Researcher: This site on a LytTR family transcriptional regulator from Chitinophagaceae mixes acidic, basic and oily side chains. How does a nanobody bury the oily ones without leaving polar groups stranded?

The target is: MMTTLMNEKDTKKRTRILVKKGVEYILLKLEDVVFFYTEEKLVFAIDKMKQKYVVDKNLSMLEAGLDNTVFFRANRKYIVNINFVKGYKPYQKVKLIVDMTLPDLNHSIIVSQETAPYFRKWIAEM

The starting nanobody is: QVQLVESGGGLVQAGGSLRLSCAASGSIFSVRNHGWYRQAPGKQRELVAAIVRFGSTVYADSVKGRFTLSRDNAKNTVYLQMNSLKPEDTAVYYCNVGGNPGYWGQGTQVTVSS

The predicted pose of the binder on its target:
């Protein structure tokens, strides 16, 4: 008996997410999202052009539905896209700080001691 | 290389309860996203509940307060307790690990009669 991917009728992968910028609703390609983050009880997406969008889902809901081989919940504030991660380095001995491929994002993405081994495994399995 | 074994579905009258279980095996790394989706005839698959990183549990609005997801980490098994079932809960319920596309169970039918 084959326990495989999703039911055939719903096997199509979601590749876009509905976001809001000002009054506009935009279907943003997930591959273009650098990270999602939360600030002041709102959730935002930052795209590869550094544009900021509002997302009408909390980070846990996003995490549940996203492809976890591409998107990793780094901490309570950030979900990062592997395709925009340059690397990582030690931070305060036991934590990690994530280096992003895009310059001047002005976001510090810290991975806790508890989460660090999962982050390393996630990176290594790419 | 994750294998999922689902059980617990069936036929129940409205207002009744069912408990689904999903045991995960294979190359289990500490994937924190483990939960349930459902698909009713003619509808798209929808998230029902999932346990994600940091121990948070996410529920669809339509099941909040009626369904409870729990996990036994020693057995790599999640349980979905479904109470106060309604005919609109009728669907094939699929276990999921790793989000979408992720890994999926074969599905178990839940039928709630009036």
């Amino acid at each position: 008996m084959m326990t495989t991917l999703m039911n055939e009728k719903d096997t199509k992968k979601r590749t876009r997410i509905l976001v809001k910028k000002g009054v506009e609703y935009i279907l943003l390609k997930l591959e273009d999202v650098v990270f999602f983050y939360t600030e002041e009880k709102l959730v935002f997406a930052i795209d590869k052009m550094k544009q900021k969008y509002v997302v009408d889902k909390n980070l846990s809901m996003l995490e549940a539905g996203l492809d976890n081989t591409v998107f990793f919940r780094a901490n309570r504030k950030y979900i990062v896209n592997i395709n925009f991660v340059k690397g990582y380095k030690p931070y305060q001995k036991v934590k990690l700080i994530v280096d992003m491929t895009l310059p001047d994002l002005n976001h510090s993405i810290i991975v806790s001691q508890e989460t660090a081994p999962y982050f390393r495994k996630w990176i290594a399995e790419m | 290389q994750v294998q999922l074994v689902e059980s617990g579905g069936g036929l129940v009258q409205a207002g009744g309860s069912l408990r689904l279980s999903c045991a995960a095996s294979g190359s289990i790394f500490s994937v924190r996203n483990h939960g349930w989706y459902r698909q009713a005839p003619g509808k798209q698959r929808e998230l029902v509940a999932a346990i994600v990183r940091f121990g948070s549990t996410v529920y669809a609005d339509s099941v909040k307060g009626r369904f409870t997801l729990s996990r036994d980490n020693a057995k790599n098994t999640v349980y979905l307790q479904m109470n106060s079932l309604k005919p609109e809960d009728t669907a094939v319920y699929y276990c999921n690990v790793g989000g979408n596309p992720g890994y999926w169970g074969q599905g178990t039918q839940v039928t709630v009669s009036s």

Modeller: All structures and binding effects here are computed, not measured. Numbering is sequential along each chain, not an antibody scheme. Initially, the binder's CDR1 reaches the target's Y118 and K121, CDR2 covers the S60–A64 helix and F72–R76, and CDR3 meets D67 and N68.

Researcher: How does predicted affinity change with R53Y and G99D together?

Modeller: It falls sharply, so the starting design remains the running best. The binder's R53 lies against the target's F72 and R73, with a backbone hydrogen bond to E63, while G99 grazes A64, L66 and N68. The mutant has no reliable docked structure, and neither substitution can be blamed alone.

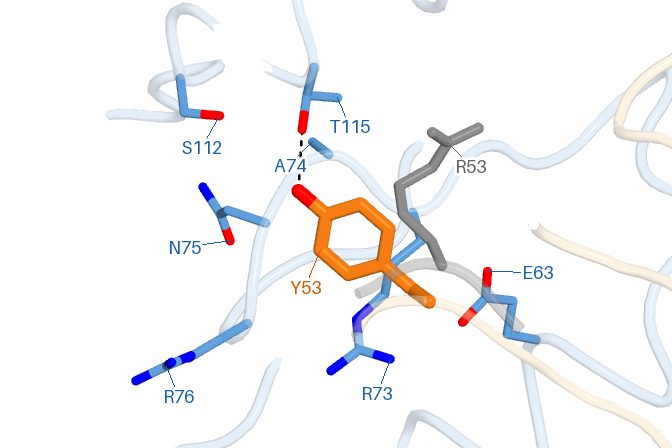
R53Y near the target's E63, R73 and T115, with the old side chain gray, the new one orange and target residues blue. These views use one predicted model apiece and draw its polar contacts as dashes; some don't hold up in repeat predictions, and the text doesn't count them.

Researcher: Is the G98V mutant a better binder than the running best?

Modeller: No, it is predicted to be far poorer. In CDR3, G98 makes a backbone-to-backbone hydrogen bond with the target's N68. With valine, the placement becomes uncertain, perhaps because the loop in its present form cannot accommodate a side chain there.

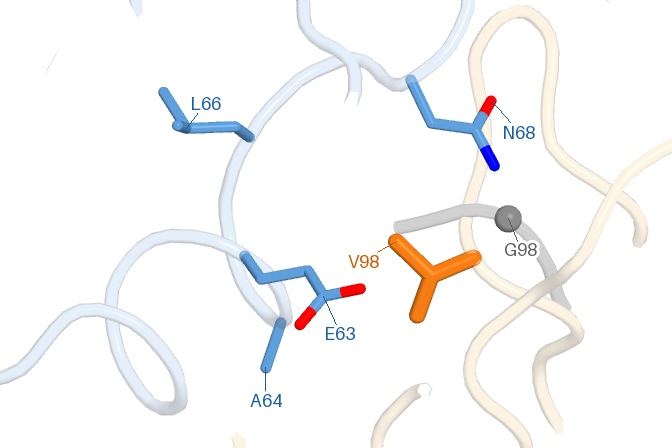
G98V with the target's E63, A64, L66 and N68.

Researcher: Does combining V58F and G98D lose or gain affinity?

Modeller: It loses predicted affinity. The binder's V58 rests on the target's S60 and M61, and G98 bonds to N68. No dependable complex emerges, so I cannot separate the effect of the bulky ring from that of the new charge.

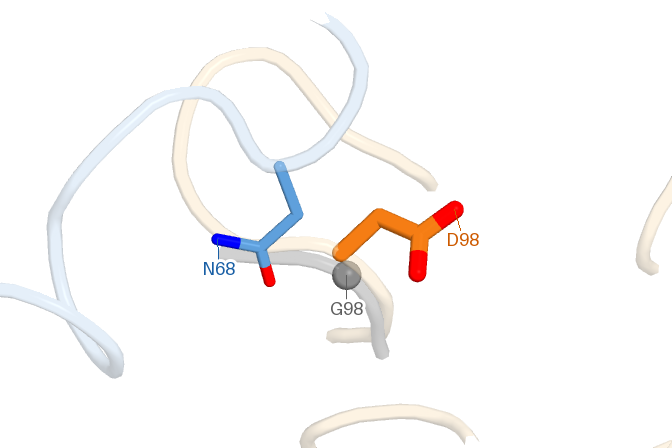
G98D beside the target's N68.

Researcher: What does V52S do to affinity?

Modeller: Predicted affinity drops steeply. V52 in CDR2 nestles against the target's S60, E63 and A64, whereas the serine mutant finds no convincing fit. Valine's nonpolar bulk probably helps seat the binder on this helix.

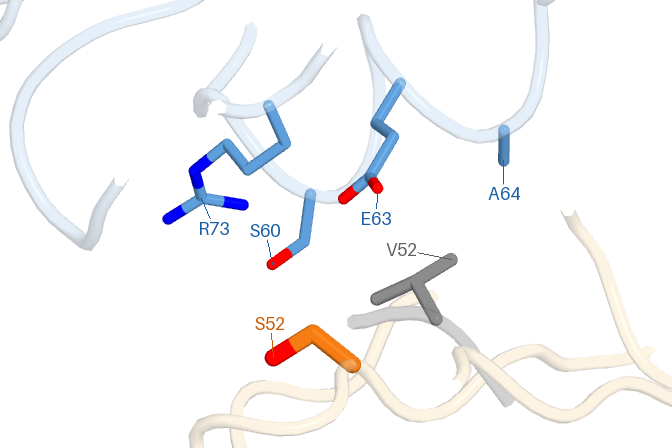
V52S with the target's S60, E63, A64 and R73.

Researcher: Does G102F make a better binder?

Modeller: No, a much poorer one in the predictions. G102 in CDR3 has no lasting contact with the target, and the mutant cannot be placed reliably. Contacts don't explain this, though the loop may need glycine's flexibility.

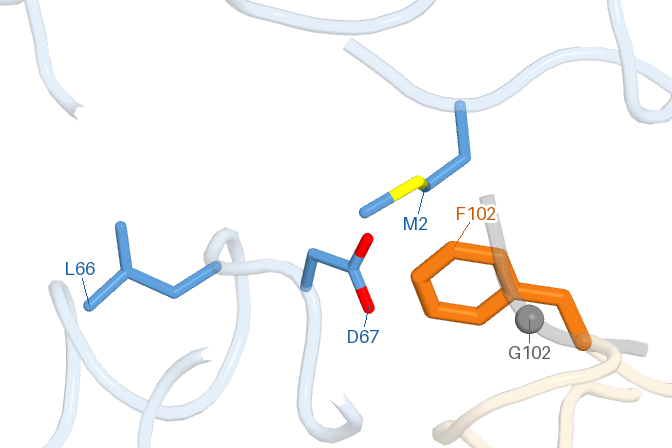
G102F near the target's M2, L66 and D67.

Researcher: Does R53F lose or gain affinity?

Modeller: It gains predicted affinity and becomes the running best. The CDR2 backbone keeps its hydrogen bond to the target's E63, while the side chain moves from F72 and R73 to R73 and T115. A neutral ring plausibly suits the neighbourhood of the target's arginines better than another positive charge.

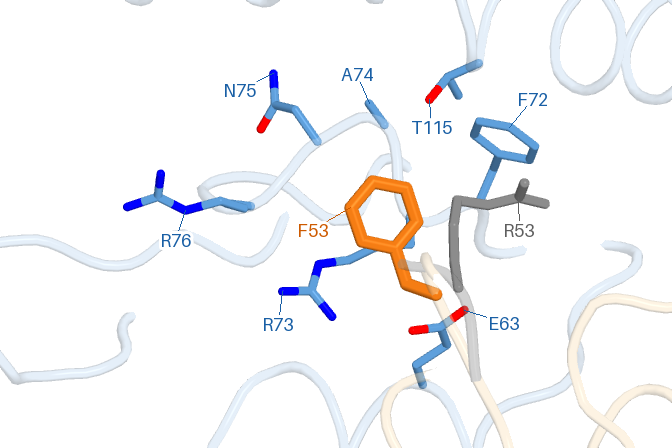
R53F with the target's E63, F72, R73 and T115.

Researcher: What change follows from adding R32Y?

Modeller: Predicted affinity probably falls, so arginine stays. In the running best, R32 in CDR1 lies against the target's F72 and Y118, but tyrosine meets N68 instead. The binder's N33 gains a backbone bond to N68, while its F53 leaves R73 and its N100 loses a backbone bond to L66. Arginine may reach the aromatic patch more easily.

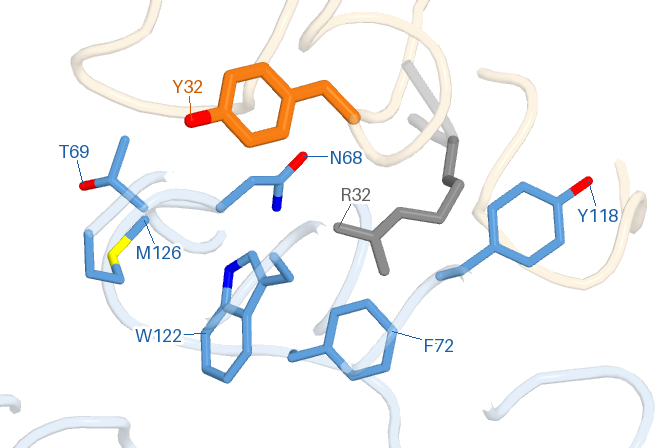
R32Y with the target's N68, F72 and Y118.

Researcher: Is the F54W version a better binder?

Modeller: No, it is predicted to be poorer. F54 in CDR2 only brushes the target's T115 here, while tryptophan spreads across R73, N75 and R76. However, the binder's F53 loses R73, and framework Q39 loses its hydrogen bond to the target's D10. The larger ring seems to make contacts at other residues' expense.

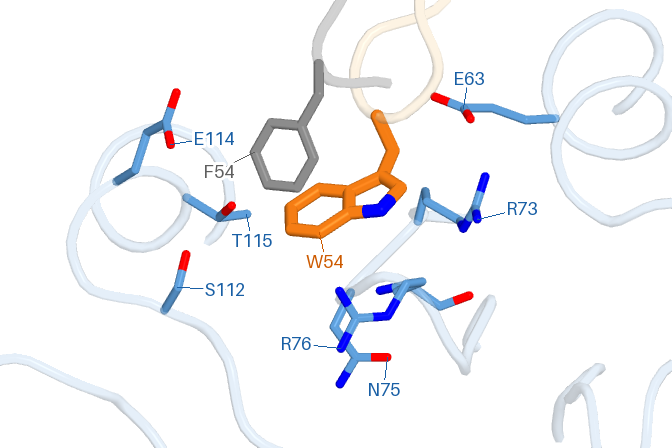
F54W with the target's R73, N75, R76 and T115.

Researcher: Do G98M and P101G together lose or gain affinity?

Modeller: They gain predicted affinity, and both enter the running best. M98 keeps the backbone bond to the target's N68 and adds packing against N68 and T69. P101 rests on the target's K13 and D67, which glycine only skims. The binder shifts, and its Q39 loses the bond to D10. A more flexible CDR3 may let methionine settle in, but this mutant cannot apportion the credit.

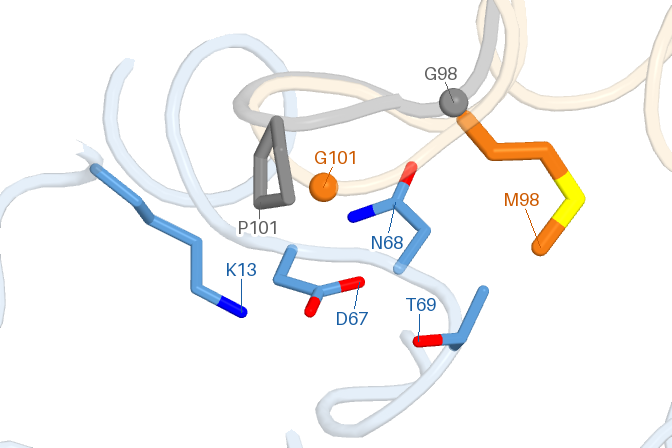
G98M and P101G with the target's K13, D67, N68 and T69.

Researcher: How does affinity respond to V58T?

Modeller: Predicted affinity falls, so valine stays. Threonine has a similar shape but swaps a methyl for a hydroxyl, and packing on the target's S60 and M61 fades to a light touch. The binder shifts, its M98 leaves T69, and its F29 replaces I28 against the target's K121. This spot appears to prefer a nonpolar surface.

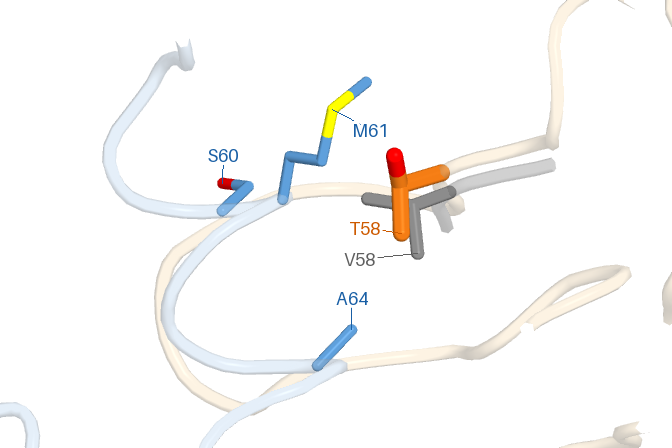
V58T with the target's S60, M61 and A64.

Researcher: Does restoring proline with G101P give a better binder?

Modeller: No, the prediction is far poorer. G101 only skims the target's K13, D67 and T69, yet proline leaves no trustworthy binding arrangement. Since proline is tolerated alongside G98, I infer that M98 needs the backbone freedom of G101.

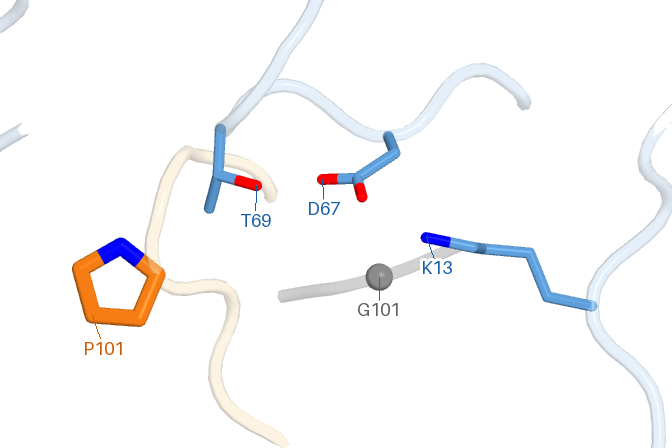
G101P, laid onto the earlier design's pose, with the target's K13, D67 and T69.

Researcher: Does V52G lose or gain affinity?

Modeller: It loses a great deal of predicted affinity. Glycine removes the side chain that covers the target's S60, E63 and A64, and the docking becomes unreliable. As with serine, the likely problem is lost nonpolar bulk.

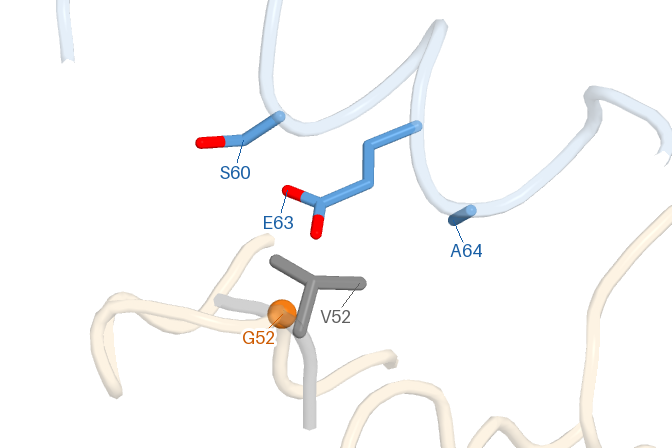
V52G with the target's S60, E63 and A64.

Researcher: What is the effect of S30F?

Modeller: Predicted affinity rises, making this the running best. S30 in CDR1 has no persistent contact at this stage, whereas phenylalanine reaches the target's K121, E125 and M126. The binder's F29 also takes over from I28 against K121. The ring probably benefits from covering methionine and the hydrocarbon stems of the charged residues.

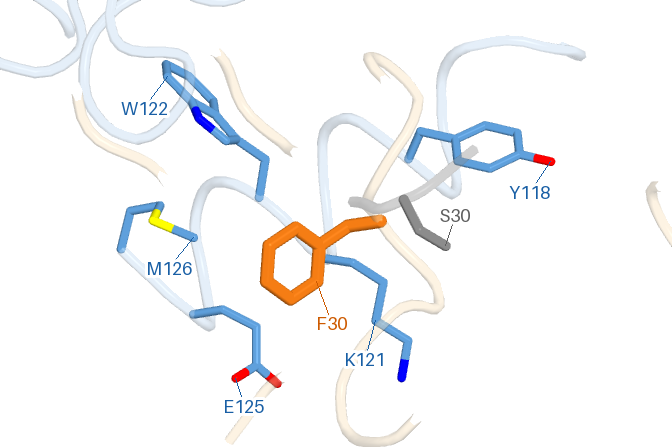
S30F, with the old binder laid onto the new pose, beside the target's K121, E125 and M126.

Researcher: Is the mutant with A50D and F54N a better binder?

Modeller: No, it is predicted to be much poorer. In CDR2, position 50 grazes the target's A64 either way, while asparagine gives up F54's packing on N75 and R76. The binder's N33 trades its hydrogen bonds to N68 and the E63 and A64 backbones for one to E63, and its R32 and G99 gain bonds to R73 and N68. The lost ring, an unpaired charge or both could be responsible.

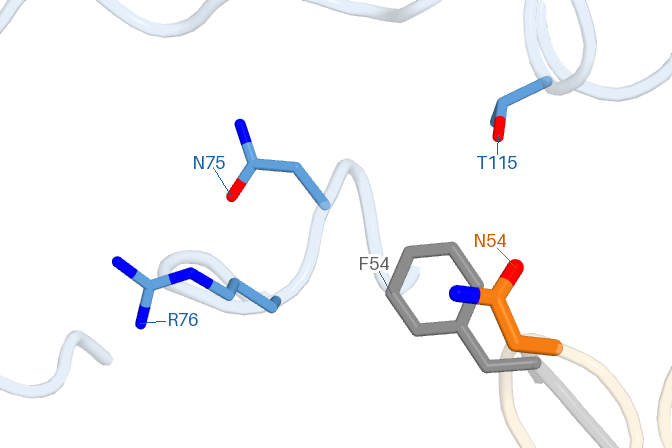
F54N with the target's N75, R76 and T115.

Researcher: Do S56D and N100Y together lose or gain affinity?

Modeller: They gain predicted affinity, and both are kept. S56 in CDR2 hardly meets the target's S60, but aspartate hydrogen-bonds to it and forms a salt bridge with R76. In CDR3, Y100 retains contact with the target's K13 and adds G65, giving up the backbone bond to L66. The binder's F53 gains F72, its F54 gains A74, and its N33 again trades its earlier bonds for one to E63. The charge pairing looks favorable, but neither substitution is isolated.

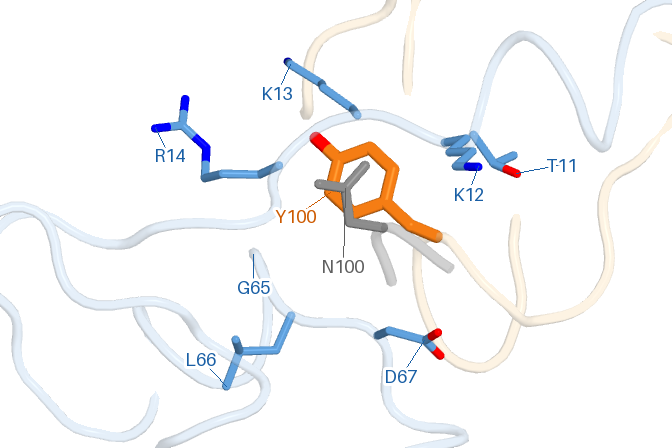
N100Y with the target's K13, G65 and L66.

Researcher: How does affinity change with N33E and F53W?

Modeller: Predicted affinity falls sharply, and neither is kept. N33 in CDR1 hydrogen-bonds to the target's E63, whereas glutamate puts a like charge beside it. W53 keeps the backbone bond to E63 and the packing on F72, T115 and Y118, and adds R73. The binder's D56 gains packing on S60, but its F54 loses A74 and its G99 loses the bond to N68. Repulsion is a plausible cause, though tryptophan's bulk may contribute.

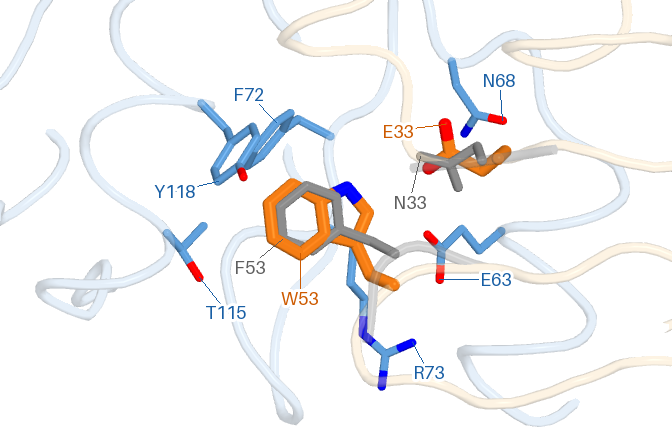
F53W and N33E with the target's E63, N68, F72, R73, T115 and Y118.

Researcher: Which design is best overall, and what does this target want?

Modeller: The best carries S30F, R53F, S56D, G98M, N100Y and P101G. It is predicted to bind far better than the start, with a confidently modelled interface.

Its sequence is: QVQLVESGGGLVQAGGSLRLSCAASGSIFFVRNHGWYRQAPGKQRELVAAIVFFGDTVYADSVKGRFTLSRDNAKNTVYLQMNSLKPEDTAVYYCNVMGYGGYWGQGTQVTVSS

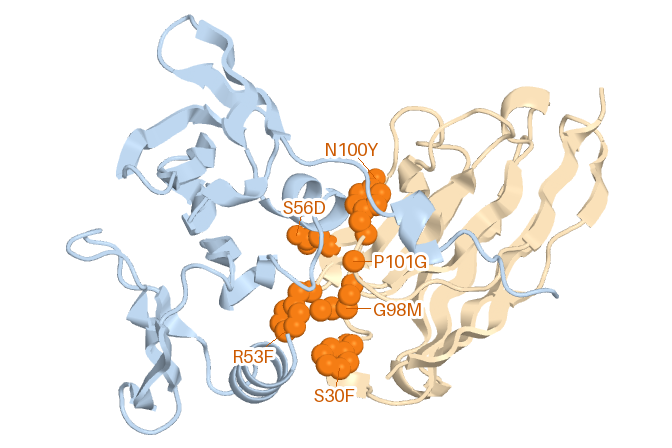
The final complex, with the target pale blue, the binder pale orange and side chains that differ from the start as orange spheres.

Modeller: The predictions favor nonpolar valines at binder positions 52 and 58 against the target's S60–A64 helix. They favor phenylalanine at 53 by the target's F72, T115 and Y118, at 54 over R73–R76, and at 30 against K121, E125 and M126. Among polar contacts, the binder's R32 bonds to the target's Y118, its neutral N33 to E63, and its framework Y37 to the A64 backbone. CDR3 holds the target's D67 and N68 through backbone bonds, with M98 favored alongside G101. D56, facing the target's R76, and Y100, against K13, are supported only as a pair.

The predictions argue against shrinking binder position 52, making 58 polar, enlarging 54 to tryptophan, and placing valine at 98, phenylalanine at 102 or proline at 101 alongside M98. Less certainly, they discourage tyrosine at 32 and an acid facing the target's E63.